Biochemist: Which surface does the binder cover on our target, a DUF1488 family protein from Burkholderiales?

Target: MSDAPYFHDASGTVRFWVGVEGGNHVSASIGREALRYHFRAAEGVDSLETFGRHVPEIEAAVRRRLAQGAMEPVMLREHDMRVAEG

Starting minibinder: SKMMILVKLAMKFVKKNRNKFKKMIREHGVDSIEFMKEFRKILDKEIAKLAKKKGLKLTKKEHSRVLEDVVYDGIHFLEVELAAEQ

Predicted starting complex, target first:
């Protein structure tokens, strides 16, 4: 399978895979804008670098979407990164 | 490559049928199970049809990768168009 995340230039997204039960992986993506706004990355900071700094949080967002019934590819929106206020 | 050819042809199909897909997105939401299940089903069949038409043979893995790419690119295209309709 494709194991390494990569930046897809035409869509402006980082595409990656998240491990799930049974040794399977789910295809997912997060856009440059979501990375910039949520993680407050400076303009010009590499999107793949920003992704790499925040993998656990990004994967948790994918898992939340999957728990809600989302089908792959799970295309994360900026609002998916926000944790509900308790 | 044969996979890039099929992604391009399948994207022509998405663009040709954009109004149908936009209606599905407006009705169900792009992140909905209803839209994603039907969108993937339609594209799965179309990719197989296009491959046969072009005399291109795909393994199951190759077919799945083409489908994944077309779903990503198709949704991106449709969302850009819907945003422009604001």

Structural biologist: Mainly through its third helix, it covers strands bearing target Arg15 and Ser27 and a loop bearing Met71, Glu72, Pro73, Met75 and Arg77. Every structure and outcome we discuss is predicted, with nothing measured.

Biochemist: The first trial is K37R, in helix 2, where Lys37 grazes target Met71. Does the modelled hold on the target change?

Structural biologist: Not really. Arg37 also grazes Met71, while binder Ile33 leaves target Gly69. The two basic side chains seem interchangeable, so the start remains the parent, the best design so far.

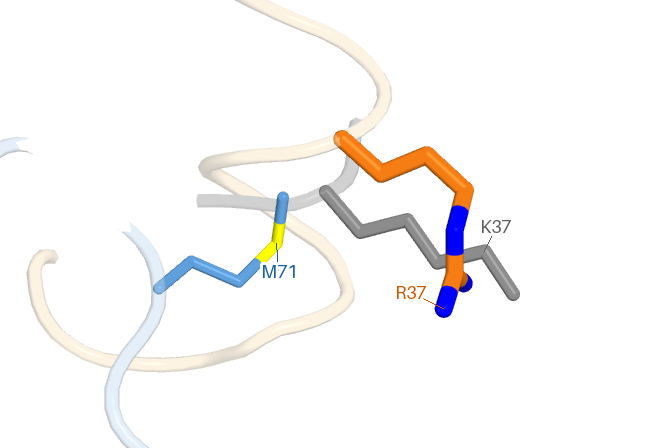
K37R beside target Met71, with the old side chain gray, the new one orange and target residues blue. Dashes in these pictures mark polar contacts in a single prediction; the text counts only contacts that most of the models share.

Biochemist: Binder Val30, in a loop, brushes target Arg77. Any binding penalty from V30E?

Structural biologist: Yes, a predicted penalty. The variant cannot be placed reliably, so contacts offer no explanation.

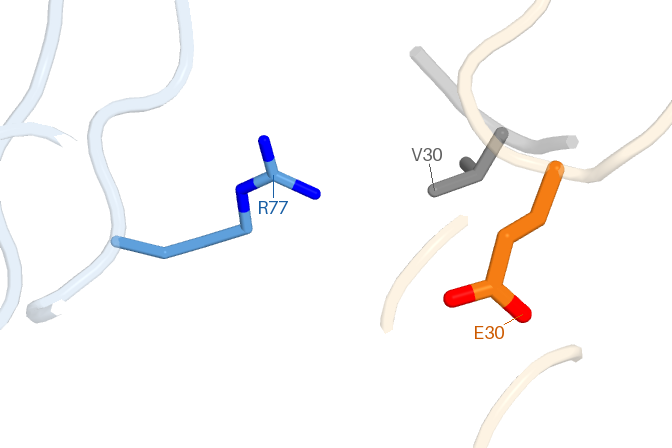
V30E beside target Arg77.

Biochemist: Ile75, in helix 3, rests against target Met75. What is the predicted consequence of I75F?

Structural biologist: Decline. Its binding geometry is uncertain, though the ring may be too bulky here.

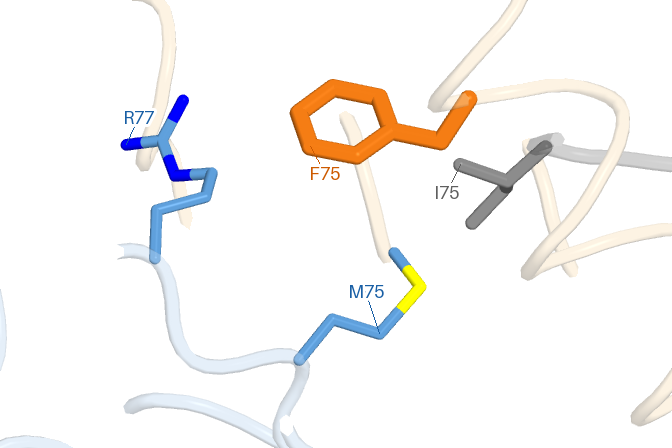
I75F with target Met75 and Arg77.

Biochemist: Tyr72, in helix 3, lies against target Arg15, Ser29, Pro73 and Met75, hydrogen bonding to Ser27 and the Ala28 backbone. Which way does Y72K move computed binding?

Structural biologist: Downward. No dependable arrangement emerges, but burying a positive charge beside target Arg15 would probably be costly.

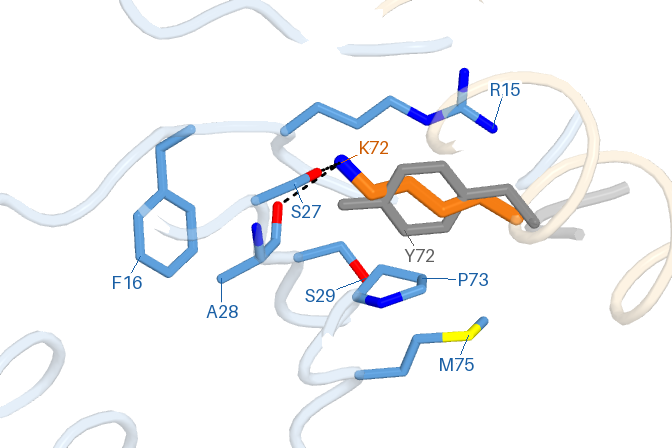
Y72K with target residues including Arg15, Ser27, Pro73 and Met75.

Biochemist: Does Y72F, replacing that same tyrosine, improve predicted binding over the parent?

Structural biologist: No, it is on a par. Phe72 contacts target Arg15, Ser27, Ala28, Ser29 and Pro73 without the hydroxyl's hydrogen bonds, suggesting they are dispensable. Binder Glu68 gains one to target Trp17.

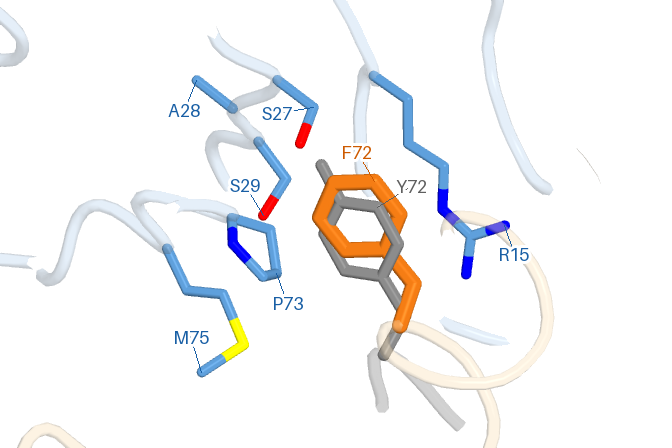
Y72F with target Arg15, Ser27, Ala28, Ser29, Pro73 and Met75.

Biochemist: Arg40, in helix 2, hydrogen bonds to the backbone of target Glu72. Is weaker binding expected from R40D?

Structural biologist: Yes, weaker binding is predicted. The variant's placement is unresolved, but aspartate cannot donate that bond and might repel Glu72.

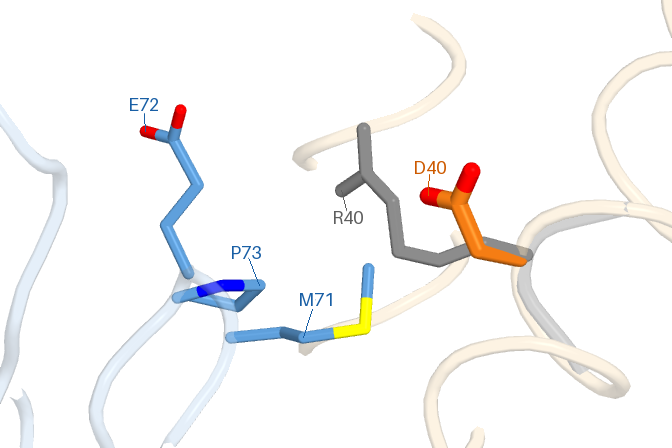
R40D laid onto the parent's pose, with target Met71, Glu72 and Pro73.

Biochemist: Binder Arg65, in helix 3, just reaches target Tyr6. If we swap in R65F, does the hold differ?

Structural biologist: Yes, it is predicted to loosen. With no trustworthy pose and so little original contact, the cause is unclear.

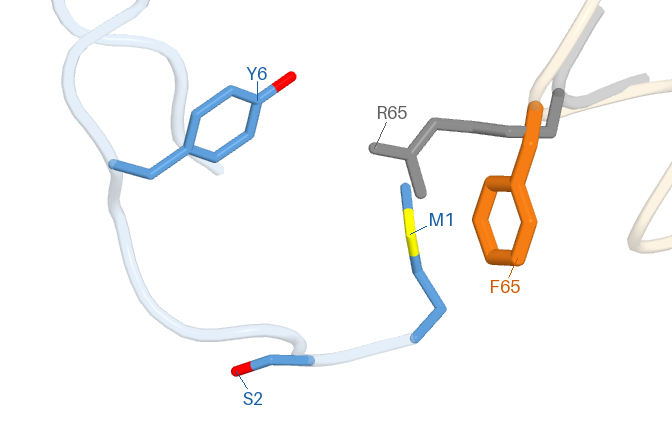
R65F with target Met1, Ser2 and Tyr6.

Biochemist: Glu68, in helix 3, touches and hydrogen bonds to target Ser27, close to target Glu72. Any penalty from E68N?

Structural biologist: None; it's a large predicted bonus, and this becomes the parent. Asn68 packs against and hydrogen bonds to both residues. Binder Asp31 and Arg40 gain packing against target Arg77 and Met71 respectively, and binder Arg65 forms a salt bridge with target Asp3. The neutral amide probably turns repulsion between two acids into a favorable pairing.

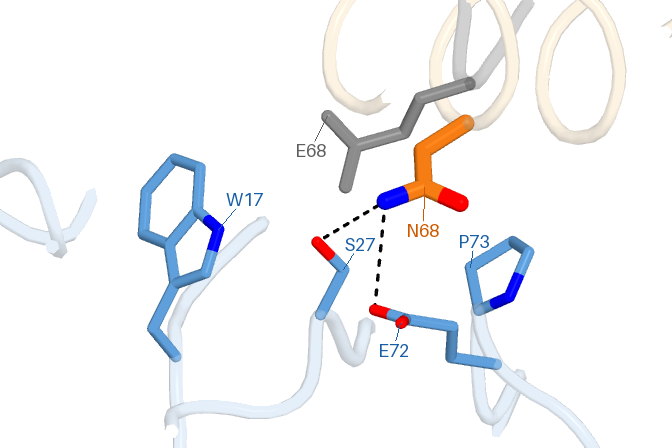
E68N with target Trp17, Ser27, Glu72 and Pro73.

Biochemist: Ile33, in helix 2, sits against target Gly69. What is the computed effect of I33V?

Structural biologist: None. Val33 only skims target Gly69 and Met71, and binder Asp31 loses its packing against target Arg77. Those contacts apparently contribute little.

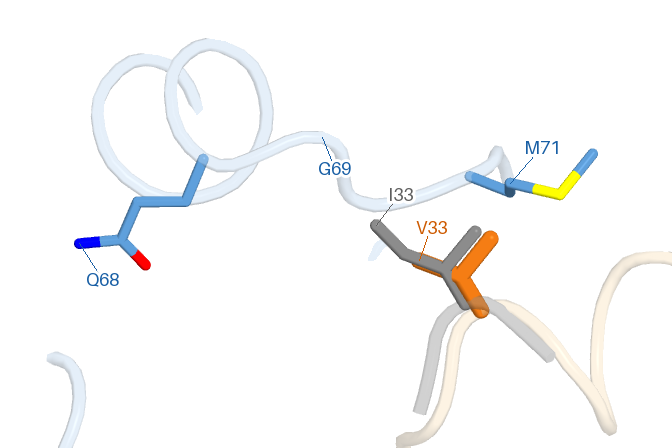
I33V with target Gln68, Gly69 and Met71.

Biochemist: Asp73, in helix 3, forms a salt bridge with target Arg15. In which direction does D73E take binding?

Structural biologist: Downward, in the prediction. Glu73 finds no lasting partner, and binder Arg65 and Tyr72 lose packing against target Trp17 and Ala28 respectively. The charge is unchanged, so the extra methylene probably misplaces the carboxylate.

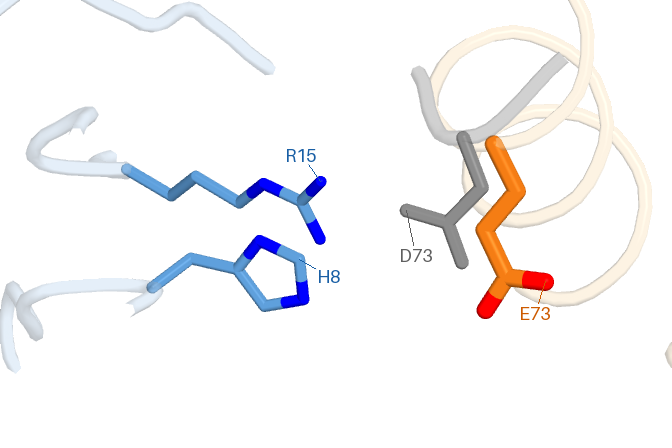
D73E with target His8 and Arg15.

Biochemist: In this parent, binder Tyr72 contacts target Arg15, Ala28, Ser29, Pro73 and Met75, hydrogen bonding to the Ala28 backbone. Does Y72M improve binding?

Structural biologist: Yes, predicted binding improves, and the mutation is carried forward. Met72 keeps target Arg15, Pro73 and Met75, although binder Asp31, Ile33 and Arg40 lose packing against target Arg77, Gly69 and Glu72 respectively. Contacts alone don't explain the gain; a flexible, uncharged chain may fit more comfortably than a ring.

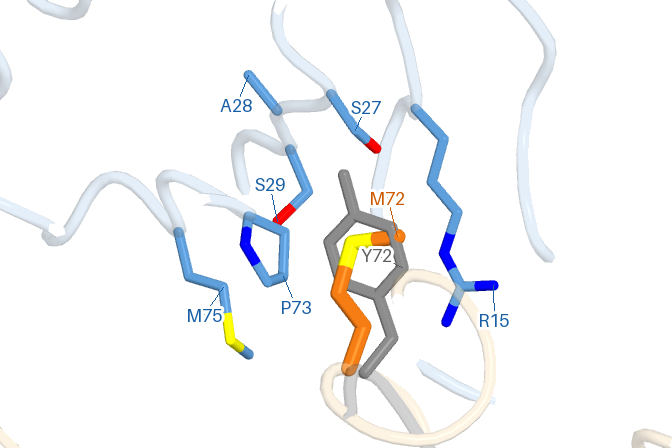
Y72M with target Arg15, Ser27, Ala28, Ser29, Pro73 and Met75.

Biochemist: Binder Val30 still lightly touches target Arg77. Should we expect V30I to bind less well than the parent?

Structural biologist: No, comparable binding is expected. Ile30 makes the same marginal contact, so its extra carbon seems to add nothing.

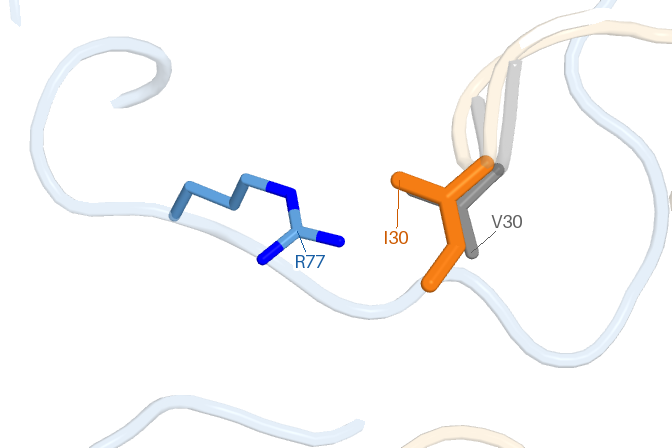
V30I beside target Arg77.

Biochemist: Met36, in helix 2, leans on target Met71. Does M36L alter the modelled grip?

Structural biologist: Not appreciably. Leu36 scarcely reaches Met71, but binder Met3 and Arg65 now meet target Met1, and Arg65 hydrogen bonds to the target's Ser2 backbone. Gains and losses may cancel.

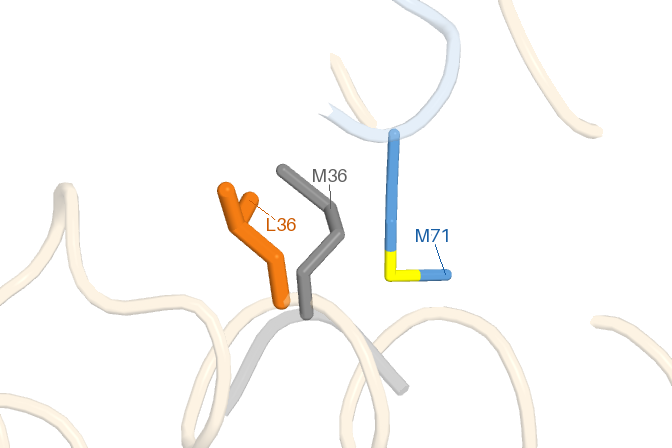
M36L beside target Met71.

Biochemist: His76, in helix 3, contacts target Ser11. Does H76V carry a binding cost?

Structural biologist: None is predicted, and no bonus either. Val76 keeps that contact, which suggests the imidazole is unnecessary.

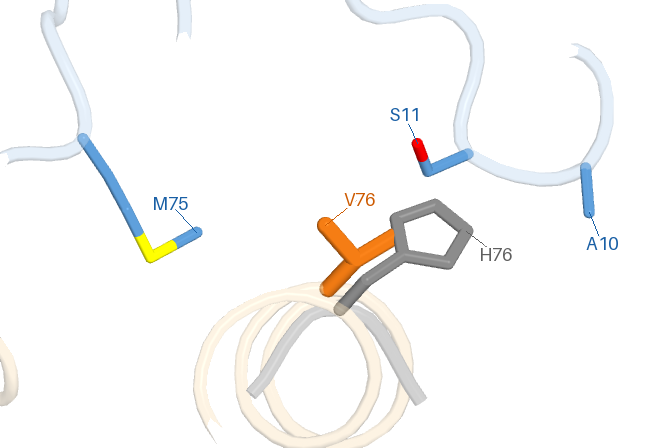
H76V with target Ala10, Ser11 and Met75.

Biochemist: Glu79, in helix 3, has a salt bridge to target Arg77. A verdict on the predicted effect of E79D?

Structural biologist: None. The shorter Asp79 makes no persistent contact, so that bridge seems expendable.

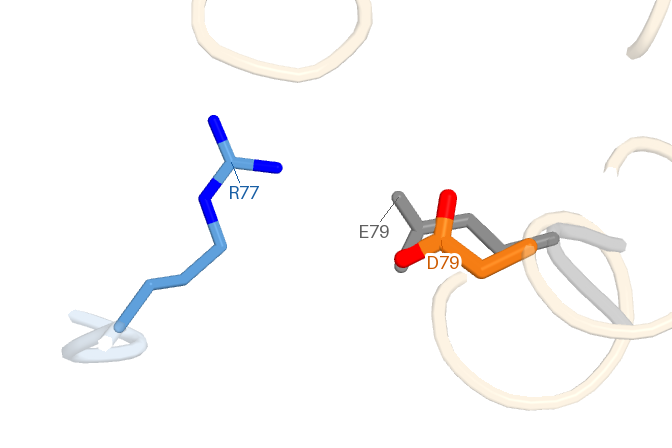
E79D beside target Arg77.

Biochemist: Binder Ile75 still lies against target Met75. Which way does computed binding go with I75W?

Structural biologist: Steeply downward. Trp75 retains Met75, but binder Met36 comes off target Met71. The large indole may wedge the neighboring surfaces apart.

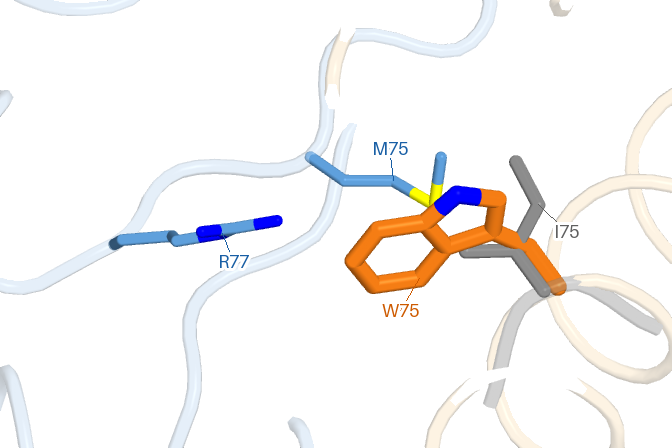
I75W with target Met75 and Arg77.

Biochemist: Does I75Y, at that same contact, bind better than the parent?

Structural biologist: No, predicted binding declines. Tyr75 touches target Met75, but binder Met36 again loses target Met71, and binder Glu79 loses its bridge to target Arg77. Excess bulk would fit all three aromatic results.

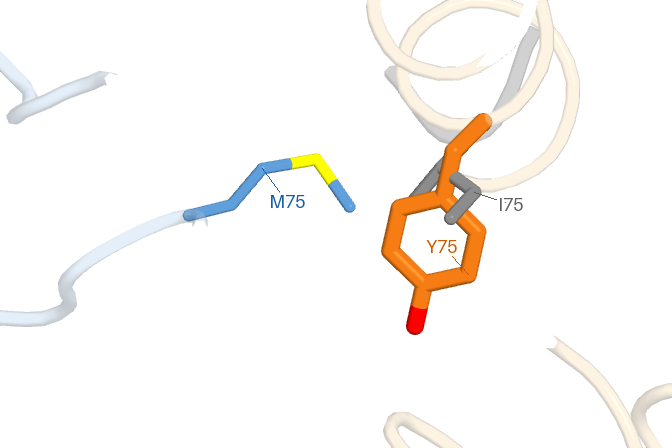
I75Y beside target Met75.

Biochemist: Asp69, in helix 3, makes a salt bridge with target Arg15. Would weaker binding be expected from D69T?

Structural biologist: No, better binding is predicted, making this the parent. Thr69 only brushes Arg15, while binder Arg65 gains packing against target Met1 and a hydrogen bond to the Ser2 backbone. Those contacts also appear with M36L without a net benefit, so they are an incomplete explanation. Perhaps a second acid is costly to bury when binder Asp73 already pairs with target Arg15.

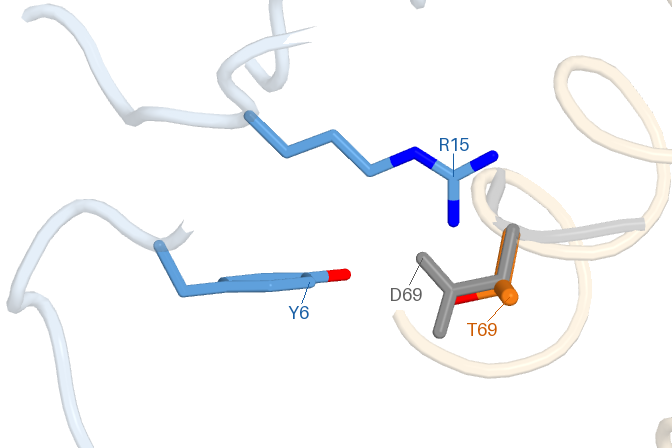
D69T with target Tyr6 and Arg15.

Biochemist: Which design is best overall?

Structural biologist: E68N/D69T/Y72M, which has a confidently modelled interface and is predicted to bind far better than the start.

Its sequence: SKMMILVKLAMKFVKKNRNKFKKMIREHGVDSIEFMKEFRKILDKEIAKLAKKKGLKLTKKEHSRVLNTVVMDGIHFLEVELAAEQ

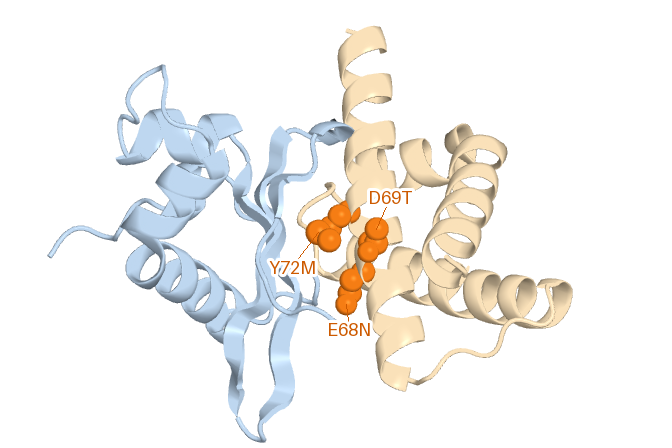
The whole final complex, with the target pale blue, the binder pale orange and side chains that differ from the start as orange spheres.

Biochemist: So what does this target want from a binder?

Structural biologist: The predictions favor an interface carried by helix 3. Binder position 68 suits a neutral amide that hydrogen bonds to target Ser27 and Glu72. Position 72 suits a hydrophobic side chain, preferably methionine, against target Arg15, Pro73 and Met75. Aspartate at 73 pairs with target Arg15, threonine is preferred to aspartate at 69, and isoleucine at 75 fits against target Met75. From helix 2, Arg40 is worth keeping for its bond to the target backbone.

Binder positions 33, 36, 37, 76 and 79 tolerate the mutations tried, and 30 accepts isoleucine. The predictions argue against aromatic rings at binder position 75, phenylalanine at 65, lysine at 72, the longer acid at 73, and negative charge at 30, 40 or 68.